# Substitutions in a minibinder against a Nitrososphaerota response regulatory domain

The target is a response regulatory domain-containing protein from Nitrososphaerota.

Target sequence: MVLSQRRRTNIKPRLRIIIADDNRDVTSILAGTFGLKGYEVHKTYSAEECLNKVNELDGKVDIVFVDGKIAADRAAILIIKVKRINSNIRIMALAEDENDKTRVLDYGADEFATKPISAETIVDKISAMLLTREPR

Starting minibinder: MRLTDKQAEKIVEDAIREAERRGIDPNDEEAIKRIMLEKYPQYNVGENKKKLERALRRVLRAR

Modelled complex:
Amino acid sequence: MVLSQRRRTNIKPRLRIIIADDNRDVTSILAGTFGLKGYEVHKTYSAEECLNKVNELDGKVDIVFVDGKIAADRAAILIIKVKRINSNIRIMALAEDENDKTRVLDYGADEFATKPISAETIVDKISAMLLTREPR
Amino acid sequence: MRLTDKQAEKIVEDAIREAERRGIDPNDEEAIKRIMLEKYPQYNVGENKKKLERALRRVLRAR
């Protein structure tokens, strides 16, 4: 008797990530990396654009990843406003060094890392943040 | 994002440690470049790439 392994439908909603980073080269490469891991990726290049995207998606976003000048200049405002829309959205922010770590966490980020950081470590930290969440 | 010189050196040193873990010659400039591209593709473009390559030569010369 041949063991029949019927697949349940594999079509699940993809986990959604918004990248908020003013550097288009970095954003493009990270979007490719996240896309290979199965994420639905939205690239944004300013804090305002990121917030507009969260609203456009009705707050149905799993991760906001903040880097670049946005992380340096706008992190507090962006984090507060995103969490006000949906407090379940996980936010990862890249800090320039350990002196920035406390500031980023005080703004309410769920995860941080200090630059430079490997692409694999970014993916691992995002995956770890999602282990405590139900799928959308 | 622009790497600082310190950040570029951290990437180079991490790639050298990775080469040592893999049994790859840590003085082989091309092997270290490949590891840097593998681990840090997002920094291996444009001005950052040039900064990484300069940092690599500086670090290897000091060894």

All structures here are predicted, and the binding outcomes are computed from them rather than measured.

## Helix 1 and the central loop

The first mutant combines p.Ile11Val and p.Asn48Asp, and the predicted effect is positive. In the binder's first helix, Val11 rests against target Pro116 as isoleucine does, so the smaller branched side chain appears sufficient. Loop position 48 has no stable target contact as either residue, and binder Met1 loses its contact with target Lys115. These contacts do not explain the gain. Both substitutions are carried forward.

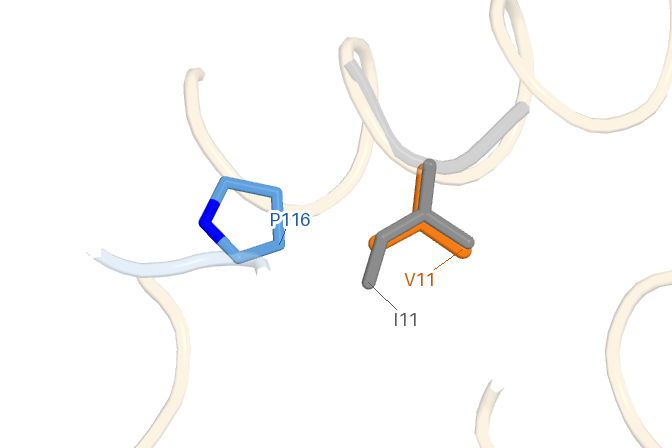
Close-up of p.Ile11Val beside target Pro116, with the old side chain gray, the new one orange and target residues blue. Dashes in these pictures mark polar contacts in a single prediction; the text counts only contacts that most of the models share.

For the loop substitutions p.Gln42Met and p.Val45Asp, the predicted effect is strongly negative. Binder Gln42 lies against target Val26, Ile29 and Leu30 and hydrogen-bonds to the Ile117 backbone. Methionine lacks that bond, instead touching Val26 and Ala119 and making a backbone hydrogen bond to Asn23. Binder Val45 meets target Asp25 and Ile29, whereas Asp45 has no lasting contact, possibly because like charges repel. Neither substitution is kept.

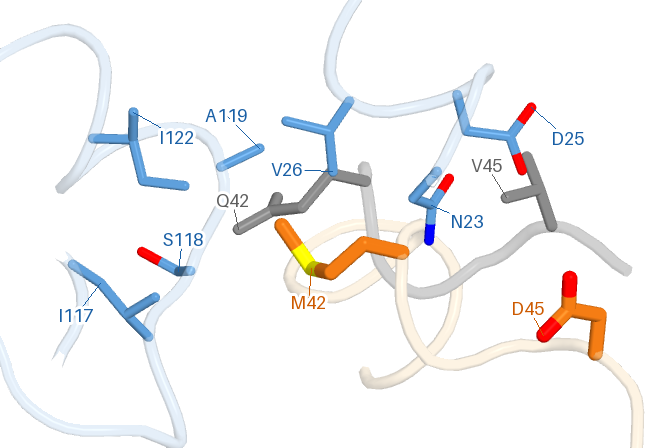
Substitutions p.Gln42Met and p.Val45Asp, with target residues including Asn23, Asp25, Val26 and Ile117.

Pairing p.Lys39Arg with p.Gln42Arg has a large negative predicted effect. In the best design so far, Lys39 in helix 2 forms a backbone-to-backbone hydrogen bond with target Ala119. The mutant cannot be placed reliably on the target and is dropped. A long, charged arginine may fit poorly among the hydrophobic neighbors of position 42, although either substitution could be responsible.

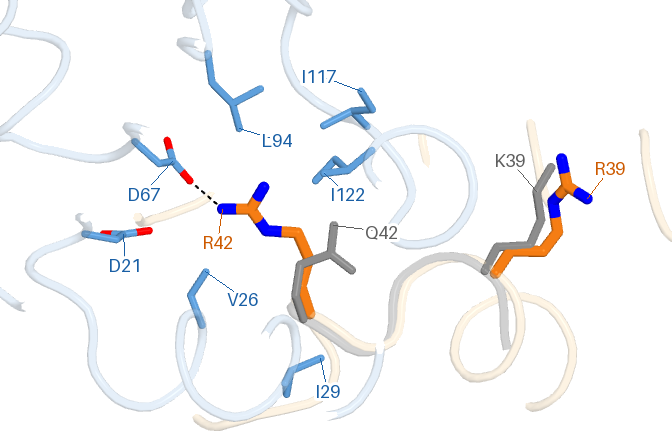
Substitutions p.Lys39Arg and p.Gln42Arg, with target residues including Val26, Ile29 and Ile117.

With p.Tyr40Ser and p.Val45Arg, the predicted effect is sharply negative. The binder's Tyr40, in the loop, covers target Pro116, Ile117 and Ser118, a surface that serine is probably too small to span. Arginine meanwhile replaces the compact hydrophobic group next to target Ile29. No dependable binding position emerges, and the pair is discarded.

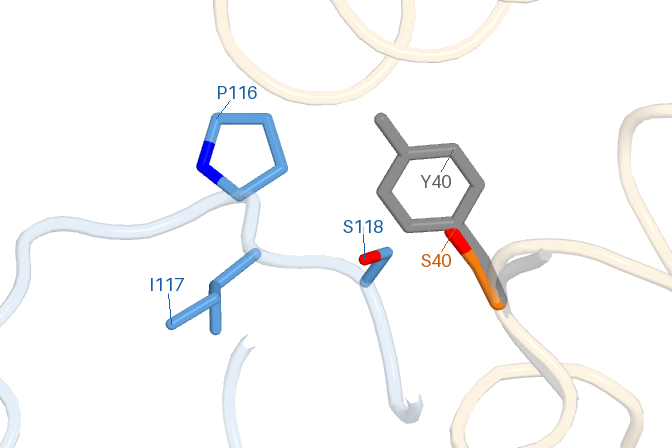
Substitution p.Tyr40Ser near target Pro116, Ile117 and Ser118, with the mutant laid onto the earlier design's pose.

The mutant carrying p.Pro41Met and p.Val45Ser shows a strongly negative predicted effect. Binder Pro41 sits against target Ile29 and Ala119, and its ring restricts the loop backbone. Methionine removes that restraint, while serine offers Ile29 less nonpolar surface than valine. The modelled placement is uncertain, and the best design so far is unchanged.

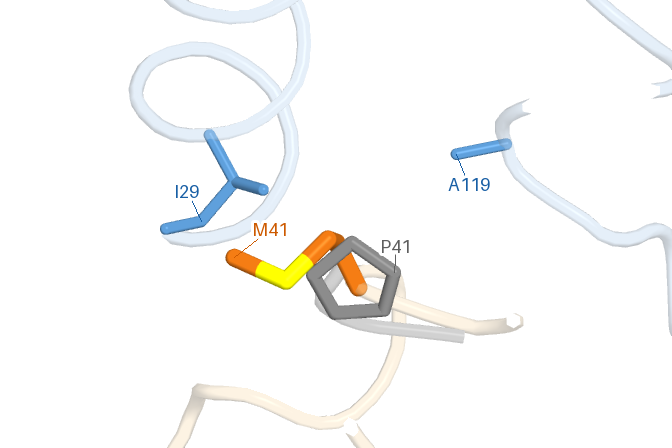
Substitution p.Pro41Met near target Ile29 and Ala119, superimposed on the earlier design's pose.

Together, p.Arg2Ser, p.Lys10Thr and p.Lys50Pro have a positive predicted effect. In helix 1, Thr10 preserves the contact that lysine makes with target Pro116. Binder positions 2, near the N-terminus, and 50, in helix 3, have no persistent target contact before or after. Each substitution removes a positive charge, but the contacts do not show why the mutant improves. All three enter the best design so far.

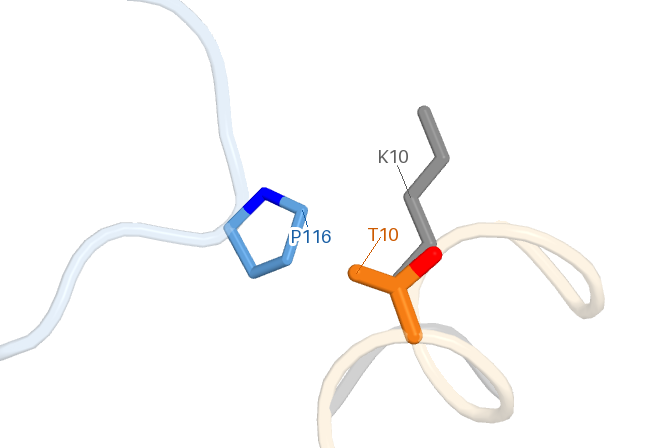
Substitution p.Lys10Thr beside target Pro116.

## The central loop and the N-terminus

On its own, p.Pro41Met has a large negative predicted effect. The defined fit of binder Pro41 against target Ile29 and Ala119 gives way to a complex with no reliable arrangement. This substitution is therefore enough to do the damage without a change at position 45. Methionine is also nonpolar, which suggests that proline's shape or rigidity is what matters. Proline stays.

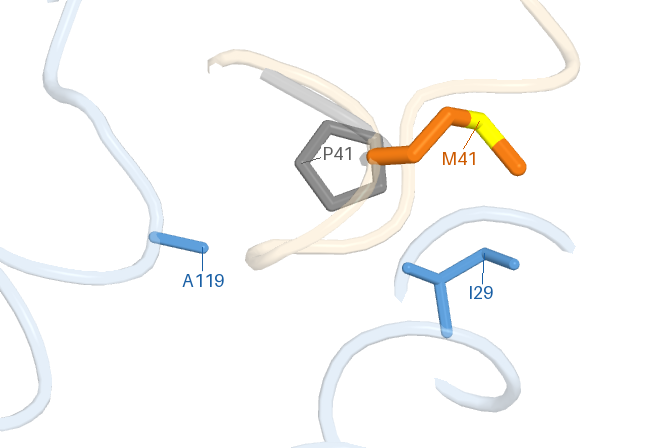
Substitution p.Pro41Met overlaid on the earlier design's pose, with target Ile29 and Ala119.

The predicted effect of p.Asn44Met is positive. Neither asparagine nor methionine at this binder loop position makes consistent contact with the target. An influence on the loop's own conformation is possible, but the contacts offer no explanation. Met44 is carried forward.

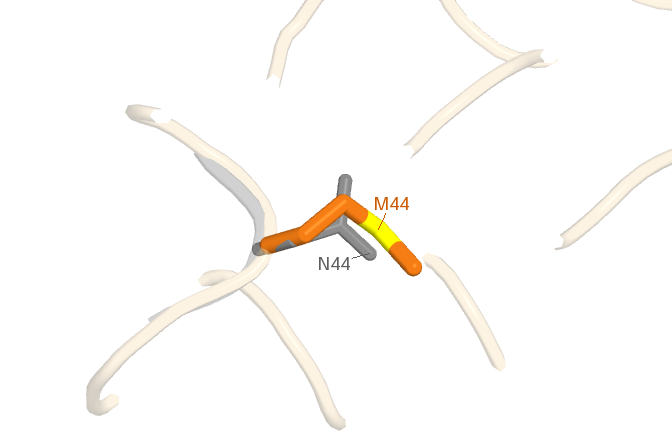
Substitution p.Asn44Met, with no target residue close enough to be drawn.

Combining p.Met1Ile and p.Pro41Phe gives a strongly negative predicted effect. At this stage, binder Met1 lies against target Gly68, Lys69 and Glu96 and makes a backbone hydrogen bond to Lys115. Ile1 holds none of these, perhaps because it branches close to the backbone. Phe41 still touches target Ile29 and Ala119, while binder Tyr40 gains contact with Pro116 and Val45 leaves Asp25. Either the detached terminus or the altered loop could account for the loss, and neither substitution is retained.

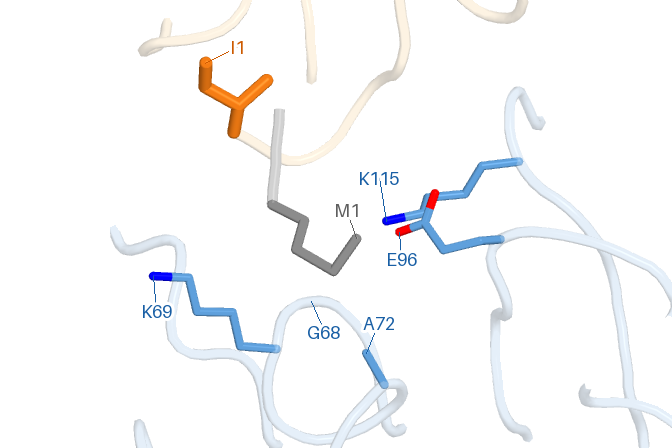
Substitution p.Met1Ile, with target Gly68, Lys69, Ala72, Glu96 and Lys115.

For p.Tyr40Phe, p.Gln42His and p.Val45Ile together, the predicted effect is heavily negative. Binder Phe40 keeps tyrosine's contacts with target Ile117 and Ser118. His42 preserves glutamine's contacts, including the hydrogen bond to Ile117, and adds Ser118 and Ala119. Ile45 touches Ile29 but no longer Asp25. Elsewhere, binder Gln7 loses its hydrogen bond to the target's Lys115 backbone, and binder Tyr43 also parts from Lys115. These similar-looking replacements may shift the binder enough to loosen neighboring contacts. The mutant is set aside.

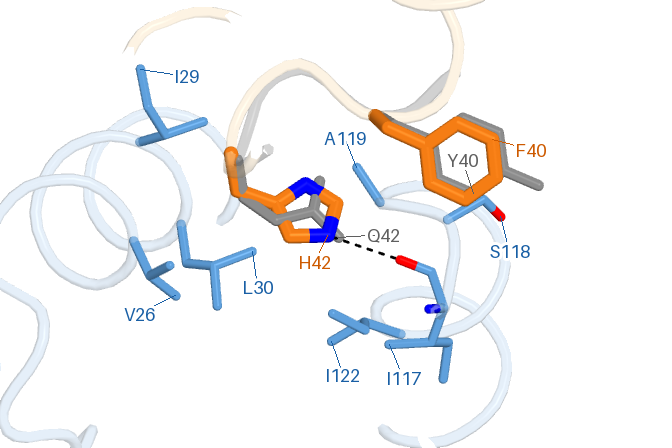
Substitutions p.Gln42His and p.Tyr40Phe, with target residues including Val26, Ile29, Leu30, Ile117 and Ser118.

A mutant with p.Pro41Met and p.Tyr43Glu has a strongly negative predicted effect. In the best design so far, the loop's Tyr43 lies against target Lys115 and Pro116. Glutamate could in principle pair with the lysine, but the mutant finds no well-defined position and is dropped. Because p.Pro41Met does this alone, the result says little about Glu43.

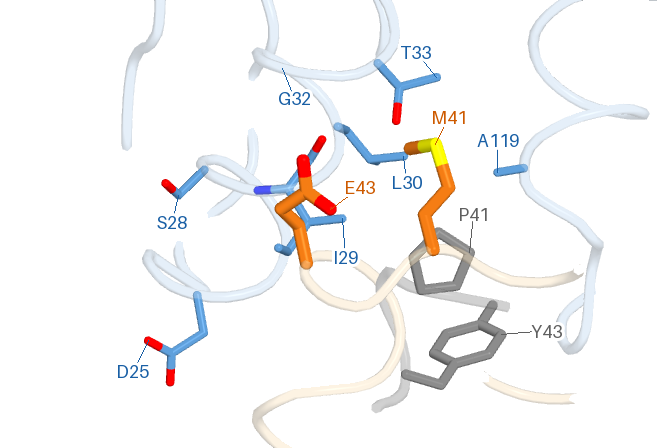
Substitutions p.Tyr43Glu and p.Pro41Met on the earlier design's pose, with target residues including Asp25, Ile29 and Ala119.

When p.Met1Phe, p.Pro41His and p.Tyr43Lys are introduced, the predicted effect is severely negative. The mutant puts a bulky ring at the binder's N-terminus, removes the loop proline and swaps an aromatic neighbor of target Lys115 for a like charge. Any of these could contribute. Its placement is too uncertain for new contacts to be assigned, and none of the substitutions is kept.

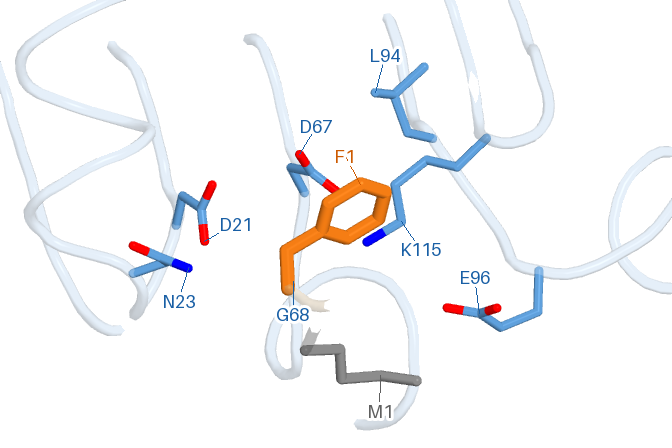
Substitution p.Met1Phe laid onto the earlier design's pose, with target residues including Gly68, Glu96 and Lys115.

The pair p.Pro41Ala and p.Gln42Phe produces a large negative predicted effect. Alanine is small but lacks proline's backbone constraint, and phenylalanine's side chain cannot replace the hydrogen bond from binder Gln42 to target Ile117. Both are plausible reasons why the prediction settles on no credible complex. The best design so far stands.

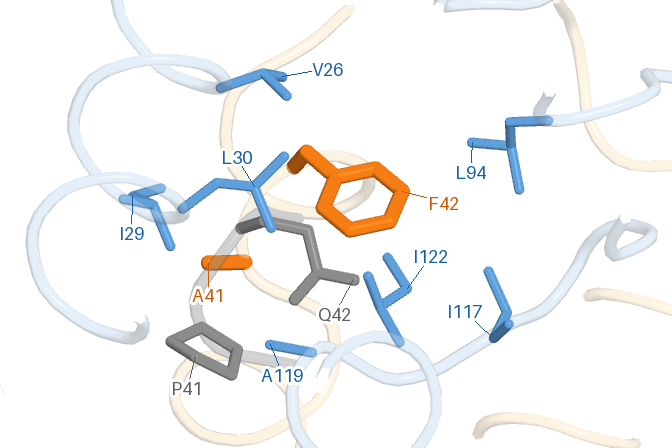
Substitutions p.Gln42Phe and p.Pro41Ala, with target residues including Val26, Ile29, Leu30, Ile117 and Ala119.

## The loop and its flanking helices

The single substitution p.Lys39Leu has a strongly negative predicted effect. At the end of helix 2, Leu39 retains the main-chain hydrogen bond with target Ala119. Binder Leu3 even gains contact with target Lys115, as does Tyr40 with Pro116. The contacts therefore leave the loss unexplained, and Lys39 remains.

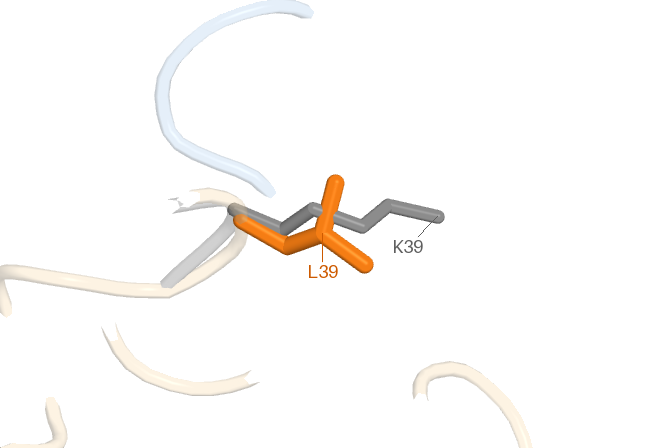
Substitution p.Lys39Leu, with no target residue near enough to appear.

With p.Met1Leu and p.Gly46Pro, the predicted effect is positive. Binder Leu1 keeps methionine's contacts with target Gly68, Lys69 and Glu96, along with the backbone hydrogen bond to Lys115. In the loop, Gly46 only grazes target Asp25, whereas Pro46 sits against it. Binder Glu47 gains a hydrogen bond to target Asn23, while Gln42 and Val45 lose contact with Ile29. Proline may stiffen the loop in a favorable shape, although its contribution is not separated from leucine's. Both are carried forward.

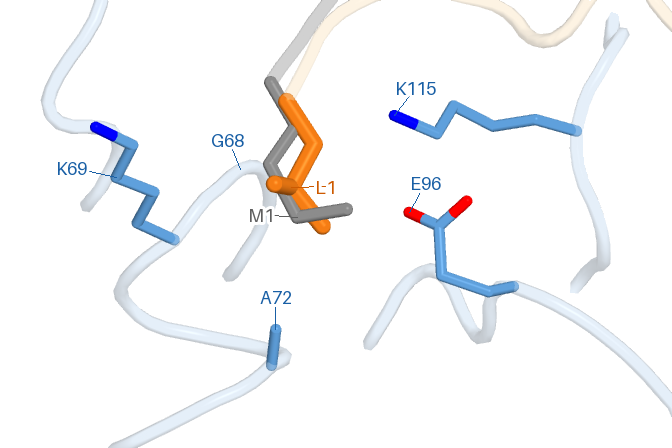
Substitution p.Met1Leu, with target Gly68, Lys69, Ala72, Glu96 and Lys115.

For p.Gln42Val alone, the predicted effect is strongly negative. Binder Gln42 now touches target Leu30 and still hydrogen-bonds to the Ile117 backbone. Valine contacts Val26, Ile29 and Leu30 but cannot form that bond. Binder Leu1 also trades target Lys69 and Glu96 for Val26 and Lys115, and Val45 picks up Val26. Extra hydrophobic contact apparently does not compensate for the missing polar anchor. Since the His42 mutant keeps the bond and also fares poorly, the bond alone is no guarantee. Glutamine is retained.

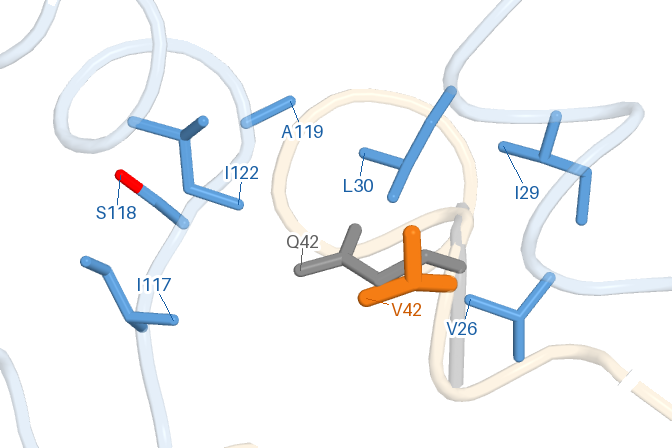
Substitution p.Gln42Val, with target residues including Val26, Ile29, Leu30 and Ile117.

Two reversions, p.Thr10Lys and p.Pro46Gly, combined with p.Leu52Ala have a negative predicted effect. Binder Lys10 touches target Pro116 as threonine does, and position 52 in helix 3 has no regular target contact in either form. Gly46 largely withdraws from target Asp25, binder Glu47 loses its hydrogen bond to Asn23, and Tyr43 leaves Lys115. Binder Gln42 regains Val26 and Ile29, and Val45 regains Ile29. This reversal is consistent with a useful role for Pro46 but does not isolate it. The mutant is not adopted.

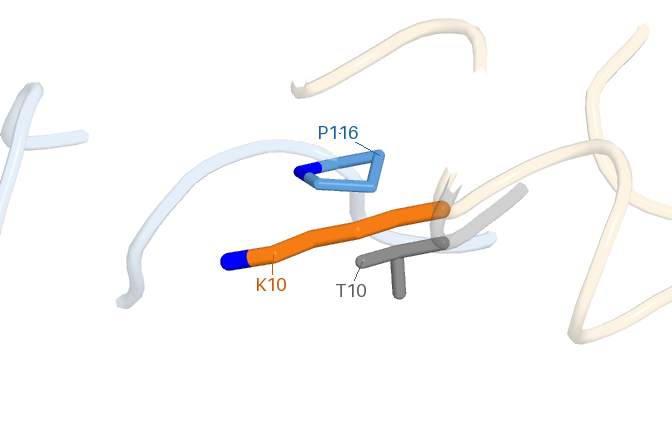
Substitution p.Thr10Lys beside target Pro116.

## The overall interface

The best design overall carries p.Met1Leu, p.Arg2Ser, p.Lys10Thr, p.Ile11Val, p.Asn44Met, p.Gly46Pro, p.Asn48Asp and p.Lys50Pro. Its predicted binding is far better than that of the starting design, and its interface is modelled with confidence.

Final sequence: LSLTDKQAETVVEDAIREAERRGIDPNDEEAIKRIMLEKYPQYMVPEDKPKLERALRRVLRAR

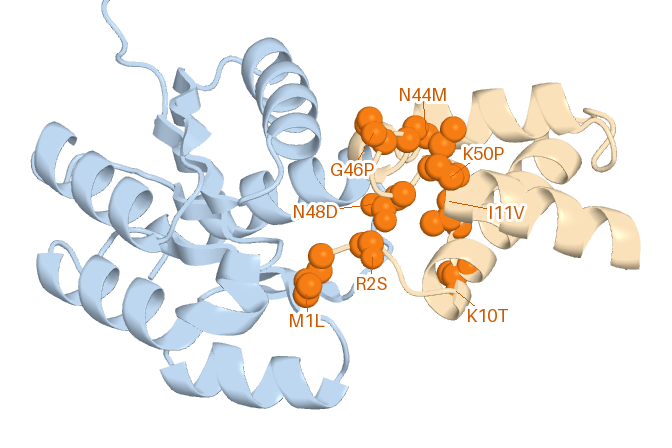
The whole final complex, with the target pale blue, the binder pale orange and side chains that differ from the start as orange spheres.

The predictions favor a binder whose residues 39 to 43 follow the target from Lys115 to Ala119 and reach the helix bearing Ile29 and Leu30. They favor lysine at binder position 39, a rigid proline at 41 against target Ile29 and Ala119, and glutamine at 42, bonded to the Ile117 backbone. Each worsens sharply when replaced alone. Tyrosines at 40 and 43 supply broad aromatic surfaces, with Tyr43 also hydrogen-bonding to the Ile117 backbone, while compact Val45 meets target Asp25. These three are altered only in combinations, so the case for them is weaker.

Around this core, the predictions favor designs with leucine at binder position 1, near target Gly68, Lys69 and Glu96, and with Gln7 bonded to the Lys115 backbone. Small branched side chains at binder positions 10 and 11 suffice against target Pro116. Pro46 beside target Asp25 accompanies a hydrogen bond from binder Glu47 to Asn23, and Met44 helps without steady contact. The predictions disfavor replacing Lys39, Pro41 or Gln42 with the residues tried here, and in particular trading the backbone hydrogen bond at position 42 for more hydrophobic contact.